# Editing a nanobody against a Moraxella lysozyme inhibitor domain

The target is a C-type lysozyme inhibitor domain-containing protein from Moraxella lincolnii; this sequence may cover just one of its domains.

Target sequence: MKNLTKLIIATPAVALLAACATTPPVATTVGQIESFTCENDANVNAQYATNGDWANLTITMPELGLDNQAVTLKNAVTASGMRFVNDTNPNSTYEWHTKGDIGILSIVATDGNEYSVSCQK

The site consists mostly of strands, bearing target residues such as Glu39, Lys99, Ile102, Ile104 and Glu114, together with loop residues including Val77 to Ser80.

The binder is a 125-residue nanobody with three binding loops, CDR1 to CDR3. Numbering is sequential along each chain and follows no antibody scheme.

Starting binder: EVQLVESGGGLVQPGGSLRLSCAASGVTSSDYLMGWFRQAPGKGREFVATHTTRYGSDRTNYADSVKGRFTISRDNAGNSVYLQMNSLRAEDTAVYYCLFLKFVSLPVPDLYIYWGQGTQVTVSS

The predicted pose of the binder on its target:
């Protein structure tokens, strides 16, 4: 008779979530989170689909008032490196372009201005 | 093809000053970033300072550890960037690398990264 508020390492309780065992999606669908430190006190945590089709970003960017803002971006054409874009919001466009240890986050904000920061792993 | 030539490193006592220079040649775009990263022995490269002309404005950015002591500037005519380093400390000892990032939109978006050869800065008594 244990309280459900107990979230300890009774992560053997994770074994109790047989429904969570339906698939090991993290191991087969997404890569590890990659952390980038950026200009202007910004940072980006990026997690990529293993098939390369999309990226999930968690963005902190004080210049735009973003604090752990989650955004999903789709693969986009680039000549080298990896490039991802979210342009489904007509008032905002996100671009994440990486090559080696460098990433460039670019955002067209709701005011129509473009903001970008260079980032490094 | 962009080529970078770095200079200005050397040995200096704590509290001293150095000025690093990086000249870029072969630049064919007005949409680029230049700046400085550094690498101390046994560590990864870390951001120091950048200057960008992207999106129609000159912007400069500094790592917190160098704010108030280092100043980045640009030569309007020569595509050169300078790093004035004042009040140097032992922890500033590193190889300083010039970075040039070129942004390309056409025909296909791309990002070109160019690094200089590095210049050693040693702050020691």
């Amino acid at each position: 008779m244990k309280n459900l508020t107990k979230l300890i390492i009774a992560t053997p309780a994770v074994a109790l979530l047989a429904a969570c065992a339906t698939t090991p999606p993290v191991a087969t669908t997404v890569g590890q989170i990659e952390s980038f430190t950026c200009e202007n006190d910004a940072n980006v945590n990026a997690q990529y689909a293993t098939n390369g089709d999309w990226a999930n970003l968690t963005i902190t960017m004080p210049e735009l008032g973003l604090d752990n803002q989650a955004v999903t971006l789709k693969n986009a054409v680039t000549a080298s490196g990896m490039r991802f874009v979210n342009d489904t919001n007509p008032n905002s466009t996100y671009e994440w372009h990486t090559k080696g240890d460098i990433g460039i986050l670019s955002i067209v904000a709701t005011d129509g201005n473009e903001y970008s920061v260079s980032c490094q792993k | 093809e962009v080529q970078l030539v770095e200079s200005g490193g050397g040995l200096v006592q704590p509290g001293g000053s150095l000025r690093l220079s990086c000249a870029a040649s072969g630049v064919t775009s007005s949409d680029y970033l230049m700046g400085w990263f550094r690498q101390a022995p046994g560590k990864g490269r870390e951001f120091v300072a950048t200057h960008t002309t992207r999106y129609g404005s000159d912007r400069t950015n500094y790592a917190d550890s160098v704010k108030g002591r280092f100043t980045i500037s640009r030569d309007n005519a020569g595509n050169s960037v300078y790093l004035q380093m004042n009040s140097l400390r032992a922890e500033d000892t590193a190889v300083y690398y010039c970075l040039f990032l070129k942004f390309v939109s056409l025909p296909v978006p791309d990002l070109y990264i160019y690094w200089g050869q590095g210049t050693q800065v040693t702050v020691s008594s």

Every structure and outcome here is computed by a model, not measured. Each step edits the binder and is compared with the incumbent, the best design so far.

## Step 1

Problem: Neither Asp58 in CDR2 nor Ser105 in CDR3 contacts the target steadily. What do D58V and S105R do?

Solution: The variant is a far better predicted binder and becomes the incumbent. Val58 makes no steady contact, while Arg105 forms a salt bridge with target Glu114. That charge pairing plausibly helps, though removing the acidic Asp58 may also contribute.

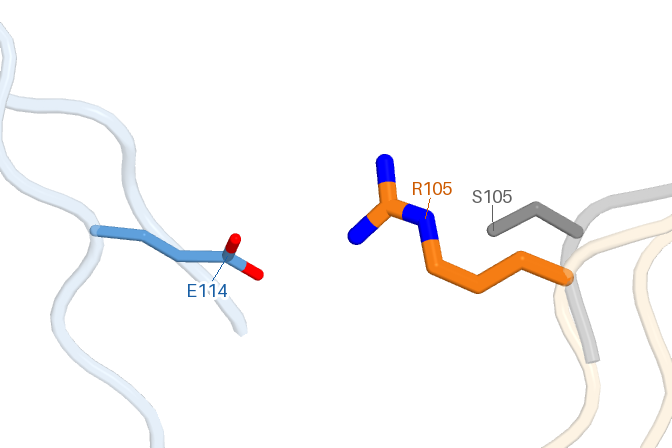
S105R near target Glu114, with the old side chain gray, the new one orange and target residues blue. Each close-up shows one of several predicted models, with close polar atoms joined by dashes; the text counts only contacts that most of the models share.

## Step 2

Problem: Arg59 in CDR2 rests against target Glu39 and Asn40, pairs with Glu63 and hydrogen-bonds to the Ser116 backbone. Pro109 in CDR3 lies against target Arg83 and makes backbone hydrogen bonds to Thr78 and Ala79. How do R59K and P109S fare?

Solution: The design ranks far lower, and the model cannot place it reliably. Lysine keeps the charge but offers fewer hydrogen bonds, and serine may loosen a loop that proline holds in shape.

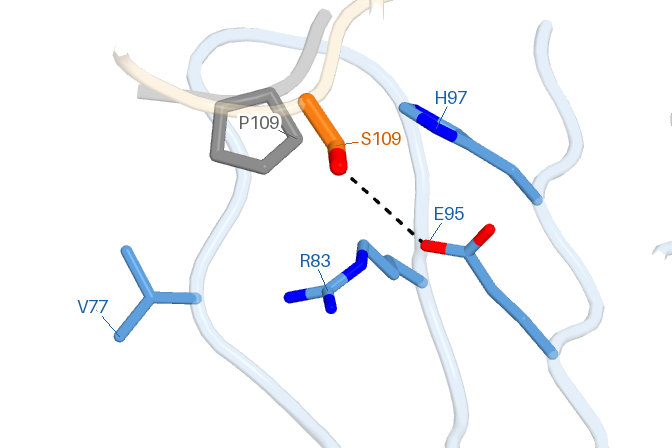
P109S with target Val77, Arg83, Glu95 and His97.

## Step 3

Problem: In CDR3, Phe103 leans on target Ile104, while Asp110 touches target Ala79 and hydrogen-bonds to Ser80 and its backbone. What follows from F103Y and D110L?

Solution: Predicted affinity is lower. Tyr103 adds hydrogen bonds to target Glu95 and His97, but Leu110 merely rests against Ala79 and Ser80. Losing the aspartate's bonds probably outweighs the gains.

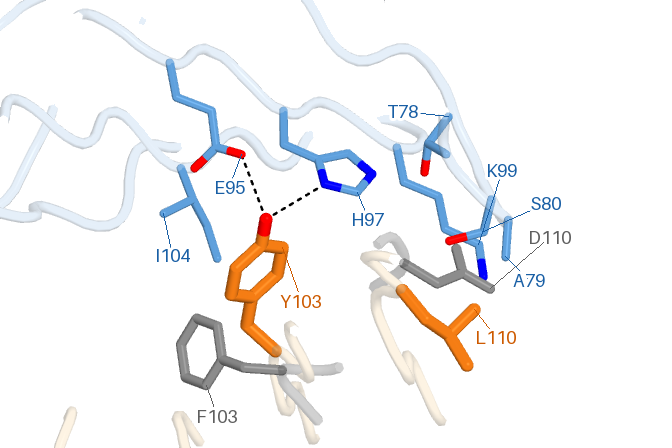
D110L and F103Y, with target Ala79, Ser80, Glu95, His97 and Ile104.

## Step 4

Problem: Val108 in CDR3 nestles against target Val77, Thr78 and Ala79, and Asp110 bonds to target Ser80. What about V108Y with D110L?

Solution: The variant is expected to be a much weaker binder, with no dependable docking. Leucine cannot replace the aspartate's hydrogen bonds, and tyrosine may crowd the target loop.

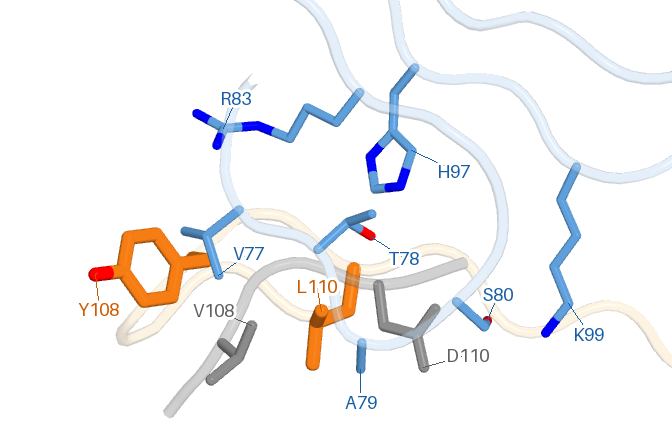
D110L and V108Y laid onto the earlier pose, near target Val77 to Ser80.

## Step 5

Problem: In CDR2, Thr50 grazes target Glu39 and Gln120, while Tyr55 packs against and hydrogen-bonds to target Glu114. How do T50N and Y55M compare?

Solution: This is a poorer predicted binder. Asn50 bonds to target Glu39 and Ser118, but Met55 only brushes Glu114. A flexible chain may be a poor substitute for the ring's broad face.

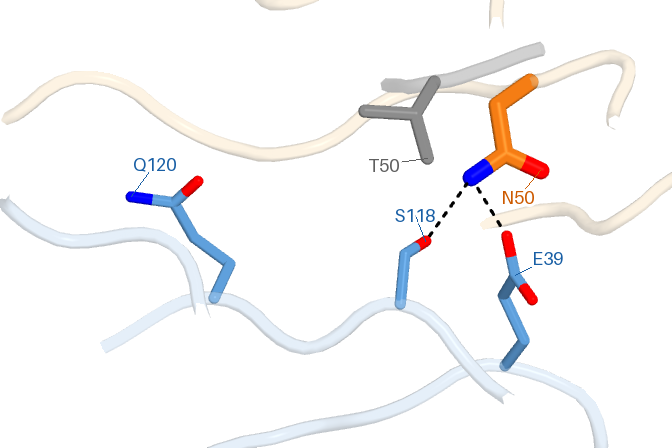
T50N with target Glu39, Ser118 and Gln120.

## Step 6

Problem: Leu33 in CDR1 lightly touches target Ser118 and Gln120, and Asp110 bonds to target Ser80. What happens with L33Y and D110V?

Solution: By the model, binding is far less likely. Tyr33 settles against target Ser118, and Val110 keeps only the contact with target Ala79. The missing bonds to Ser80 are again a likely cost, despite new contacts elsewhere in CDR3.

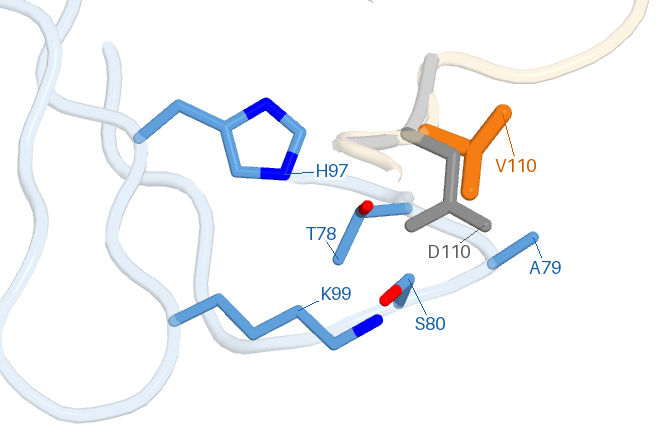
D110V near target Thr78, Ala79 and Ser80.

## Step 7

Problem: Asp110 bonds to target Ser80. Its neighbor Leu111 packs against target His97, Lys99 and Ile104, with a backbone hydrogen bond to Lys99. What do D110T and L111E bring?

Solution: The design ranks far lower, and its placement is uncertain. Glutamate would put a charge against the nonpolar target Ile104, and threonine may not reproduce the aspartate's bonds.

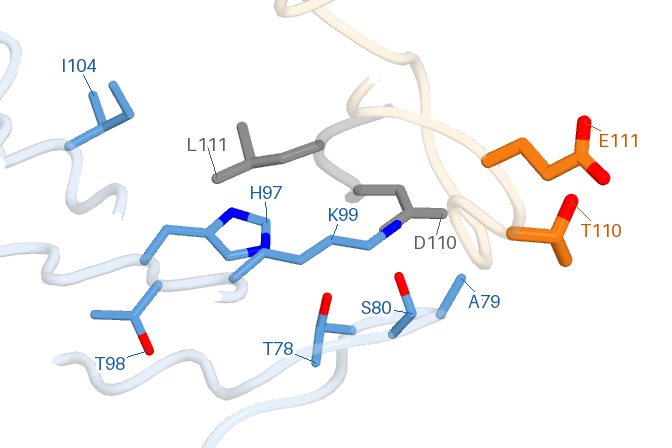
L111E and D110T laid onto the earlier pose, near target Ser80, His97, Lys99 and Ile104.

## Step 8

Problem: Tyr55 engages target Glu114, while Leu106 in CDR3 has no lasting target contact. How do Y55G and L106P fare?

Solution: Predicted affinity is much lower. Neither new residue contacts the target steadily. Glycine gives up the ring's packing, and proline may distort CDR3; either could be responsible.

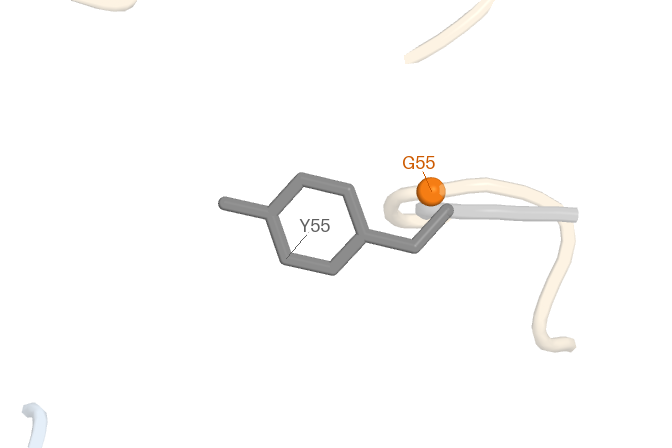
Y55G, with the old binder laid onto the new pose and no target residue close enough to draw.

## Step 9

Problem: Thr50 grazes target Glu39 and Gln120, and Arg54 in CDR2 skims target Ile104, Ser106, Glu114 and Ser116. What follows from T50V and R54M?

Solution: The variant ranks higher and becomes the incumbent. Val50 packs against target Gln120, while Met54 brushes target Ile104 and Ser118. Binder Tyr55 shifts its packing from target Glu114 to Ser116 and Val117, and binder Arg59 loses its salt bridge. The rearranged packing may help, but no single contact explains the gain.

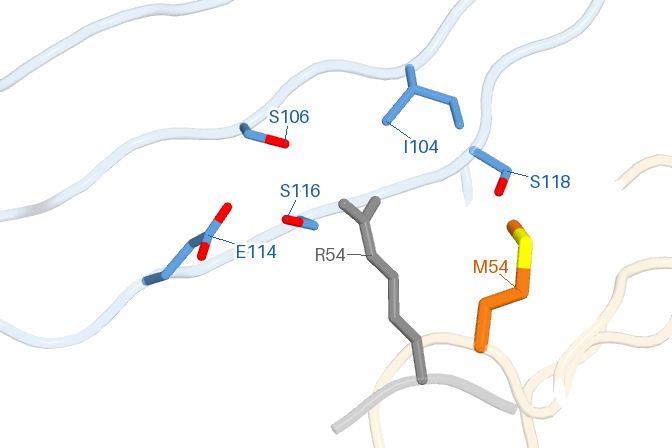
R54M with target Ile104, Ser106, Glu114, Ser116 and Ser118.

## Step 10

Problem: Pro109 bonds through its backbone to target Thr78 and Ala79, and Leu111 sits against target His97, Thr98, Lys99 and Ile104. What about P109L with L111G?

Solution: A far weaker binder is expected, and no convincing complex emerges. Removing both proline's rigidity and leucine's packing probably unseats CDR3.

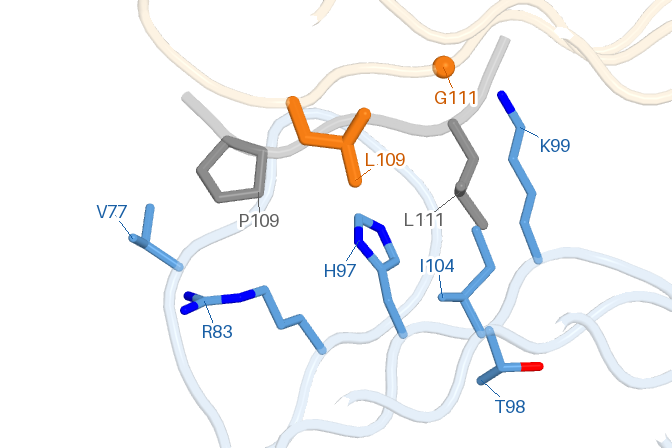
P109L and L111G laid onto the earlier pose, near target Arg83, His97, Lys99 and Ile104.

## Step 11

Problem: Phe103 and Leu111 both touch target Ile104, with Leu111 also against target His97 to Lys99. What do F103L and L111Y do?

Solution: The result is a much poorer predicted binder without a reliable pose. Moving the aromatic ring preserves bulk but changes shape, and tyrosine may not fit where leucine does.

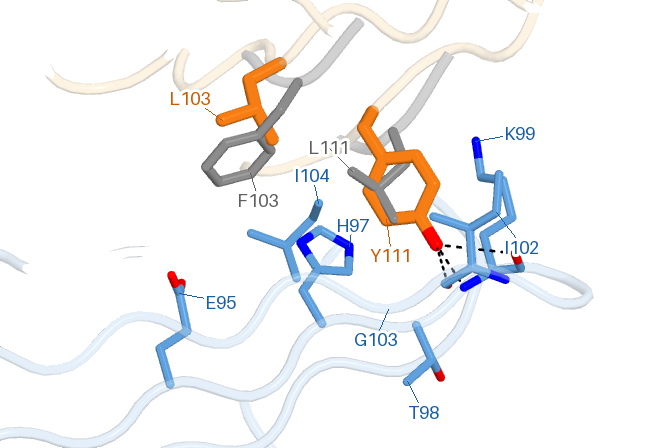
L111Y and F103L near target His97, Lys99, Ile102 and Ile104.

## Step 12

Problem: Val50 rests on target Gln120, and Tyr112 in CDR3 makes no steady contact. How do V50T and Y112V compare?

Solution: Predicted affinity is higher, and this becomes the incumbent. Thr50 just reaches target Ser118 and Gln120, and Val112 grazes target Lys99. Binder Thr52 gains hydrogen bonds to target Glu39 and Ser118, and binder Arg59 regains its salt bridge with target Glu63. The benefit seems indirect, perhaps from better seating of CDR2.

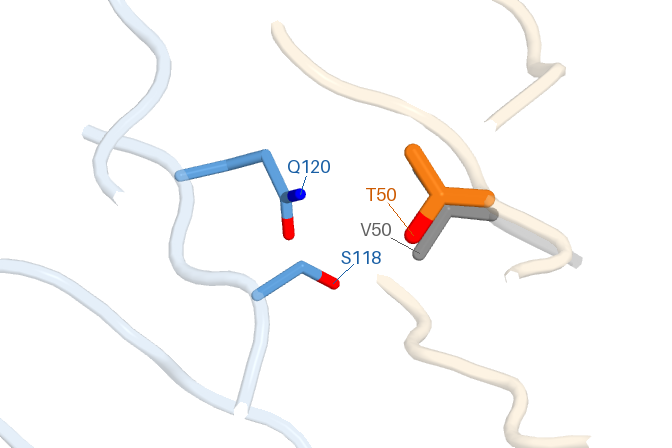
V50T with target Ser118 and Gln120.

## Step 13

Problem: Arg59 contacts target Glu39, Glu63 and the Ser116 backbone, while Leu99 in CDR3 leans on target Ile102. What happens with R59Y and L99F?

Solution: The design ranks far lower. Phe99 still touches target Ile102, and Tyr59 lies against target Glu39 and Asn40, but the salt bridge and backbone bond vanish. Binder Thr52 and Asn61 each lose a hydrogen bond too, suggesting that arginine supports a wider polar network.

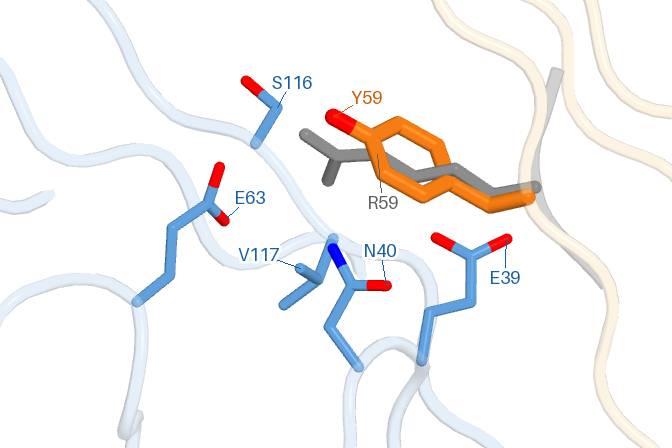
R59Y with target Glu39, Asn40, Glu63, Ser116 and Val117.

## Step 14

Problem: Val108 meets target Thr78 and Ala79, and Leu111 covers target His97 to Lys99 and Ile104. What do V108L and L111T bring?

Solution: The model finds binding far less likely and settles on no clear pose. Threonine is shorter and more polar than leucine, so it may underfill that patch; the extra bulk at 108 could also interfere.

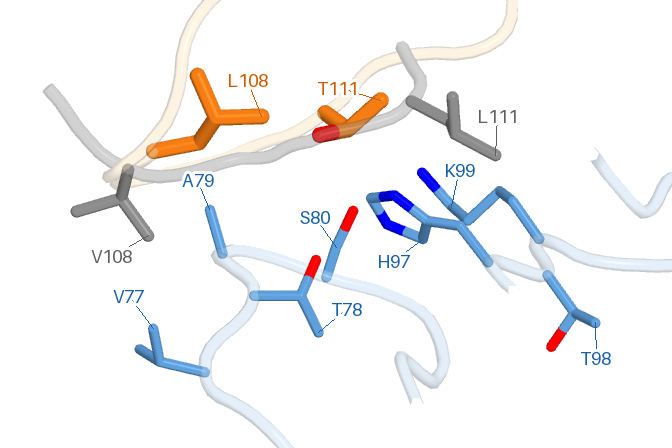
L111T and V108L laid onto the earlier pose, near target Thr78, Ala79, His97 and Lys99.

## Step 15

Problem: Val108 touches target Thr78 and Ala79, and Ile113 in CDR3 rests against target Lys99. How do V108K and I113Q fare?

Solution: The variant is expected to be a weaker binder. Lys108 lies along target Val77 to Ala79, and Gln113 trades packing for a hydrogen bond to the target's Lys99 backbone. Both spots may prefer nonpolar side chains, though the contacts leave the cause unclear.

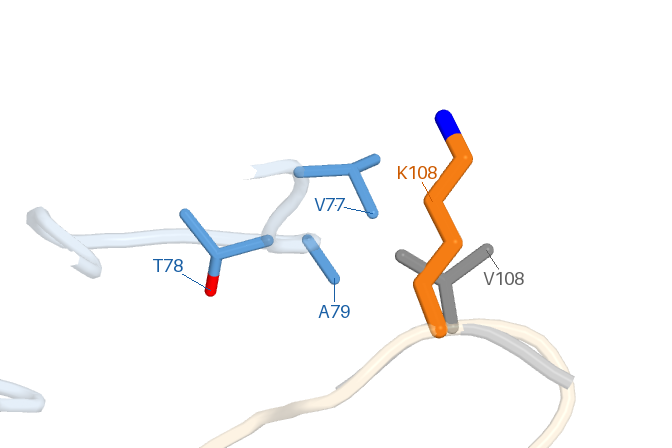
V108K with target Val77, Thr78 and Ala79.

## Step 16

Problem: Arg105 now only skims target Glu114, and Val112 grazes target Lys99. What follows from R105S and V112E?

Solution: Predicted affinity is far lower. Ser105 has no steady contact, and Glu112 forms no salt bridge with target Lys99. Binder Thr52 loses both hydrogen bonds, and binder Phe103 leaves target Ile104. A more negative binder may suit this glutamate-rich site poorly, which would also fit step 1.

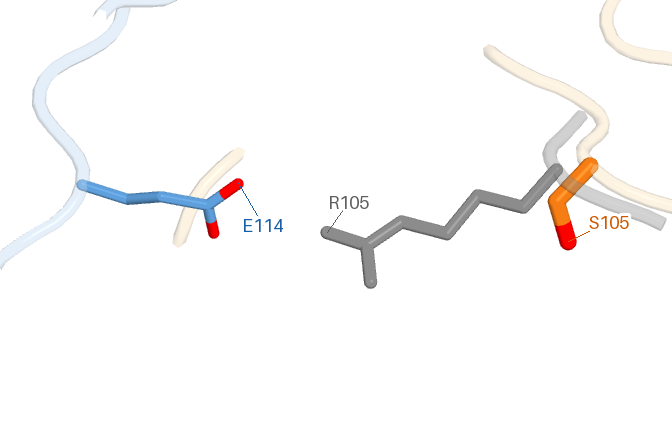
R105S with target Glu114.

## Step 17

Problem: Met54 packs against target Ser116, while Tyr55 only brushes target Glu114. What do M54R and Y55F do?

Solution: The variant is a better predicted binder and becomes the incumbent. Arg54 hydrogen-bonds to target Ser106 and Ser116, and Phe55 lies across target Glu114, Tyr115 and Ser116. Either could supply the gain, and the ring at 55 appears able to do without its hydroxyl.

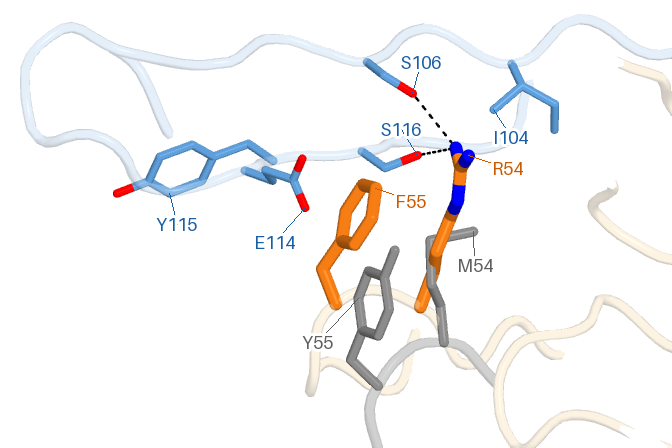
Y55F and M54R with target Ile104, Ser106, Glu114, Tyr115 and Ser116.

## What this target wants

The step 17 design is the overall best, ranking far higher than the start, with a confidently predicted interface. It carries Y55F, D58V, S105R and Y112V; positions 50 and 54 are back to their starting residues.

Final binder: EVQLVESGGGLVQPGGSLRLSCAASGVTSSDYLMGWFRQAPGKGREFVATHTTRFGSVRTNYADSVKGRFTISRDNAGNSVYLQMNSLRAEDTAVYYCLFLKFVRLPVPDLVIYWGQGTQVTVSS

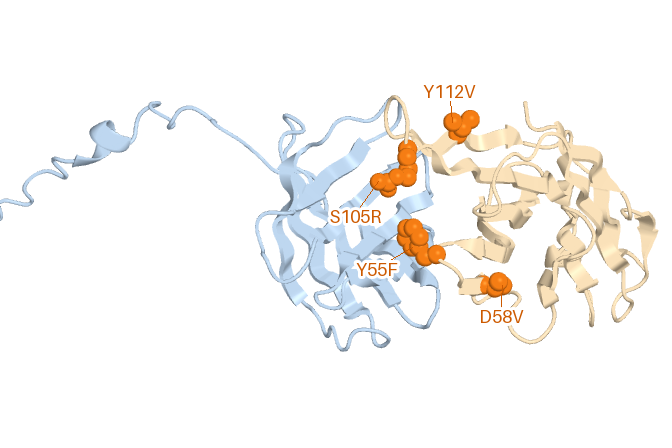
The final complex, with the target pale blue, the binder pale orange and side chains that differ from the start as orange spheres.

Because edits come in pairs, each preference is an inference. In CDR3, the predictions favor compact Val108 and rigid Pro109 against the target loop at Thr78 and Ala79, Asp110 bonding to target Ser80, and Leu111 against target His97 to Lys99 and Ile104. Nonpolar Leu99, Leu101, Phe103 and Ile113 cover target Ile102, Ile104 and Lys99.

In CDR2, they favor Thr52 and Arg54 bonding to the target's strand serines, an aromatic ring at 55, and Arg59 reaching target Glu63 and the Ser116 backbone. The favored designs also pair Arg105 with Val58, although neither holds a firm contact at the end.

The predictions argue against replacing binder residues 108 to 111, removing the ring at 55, giving up Arg59, or making the binder more negative.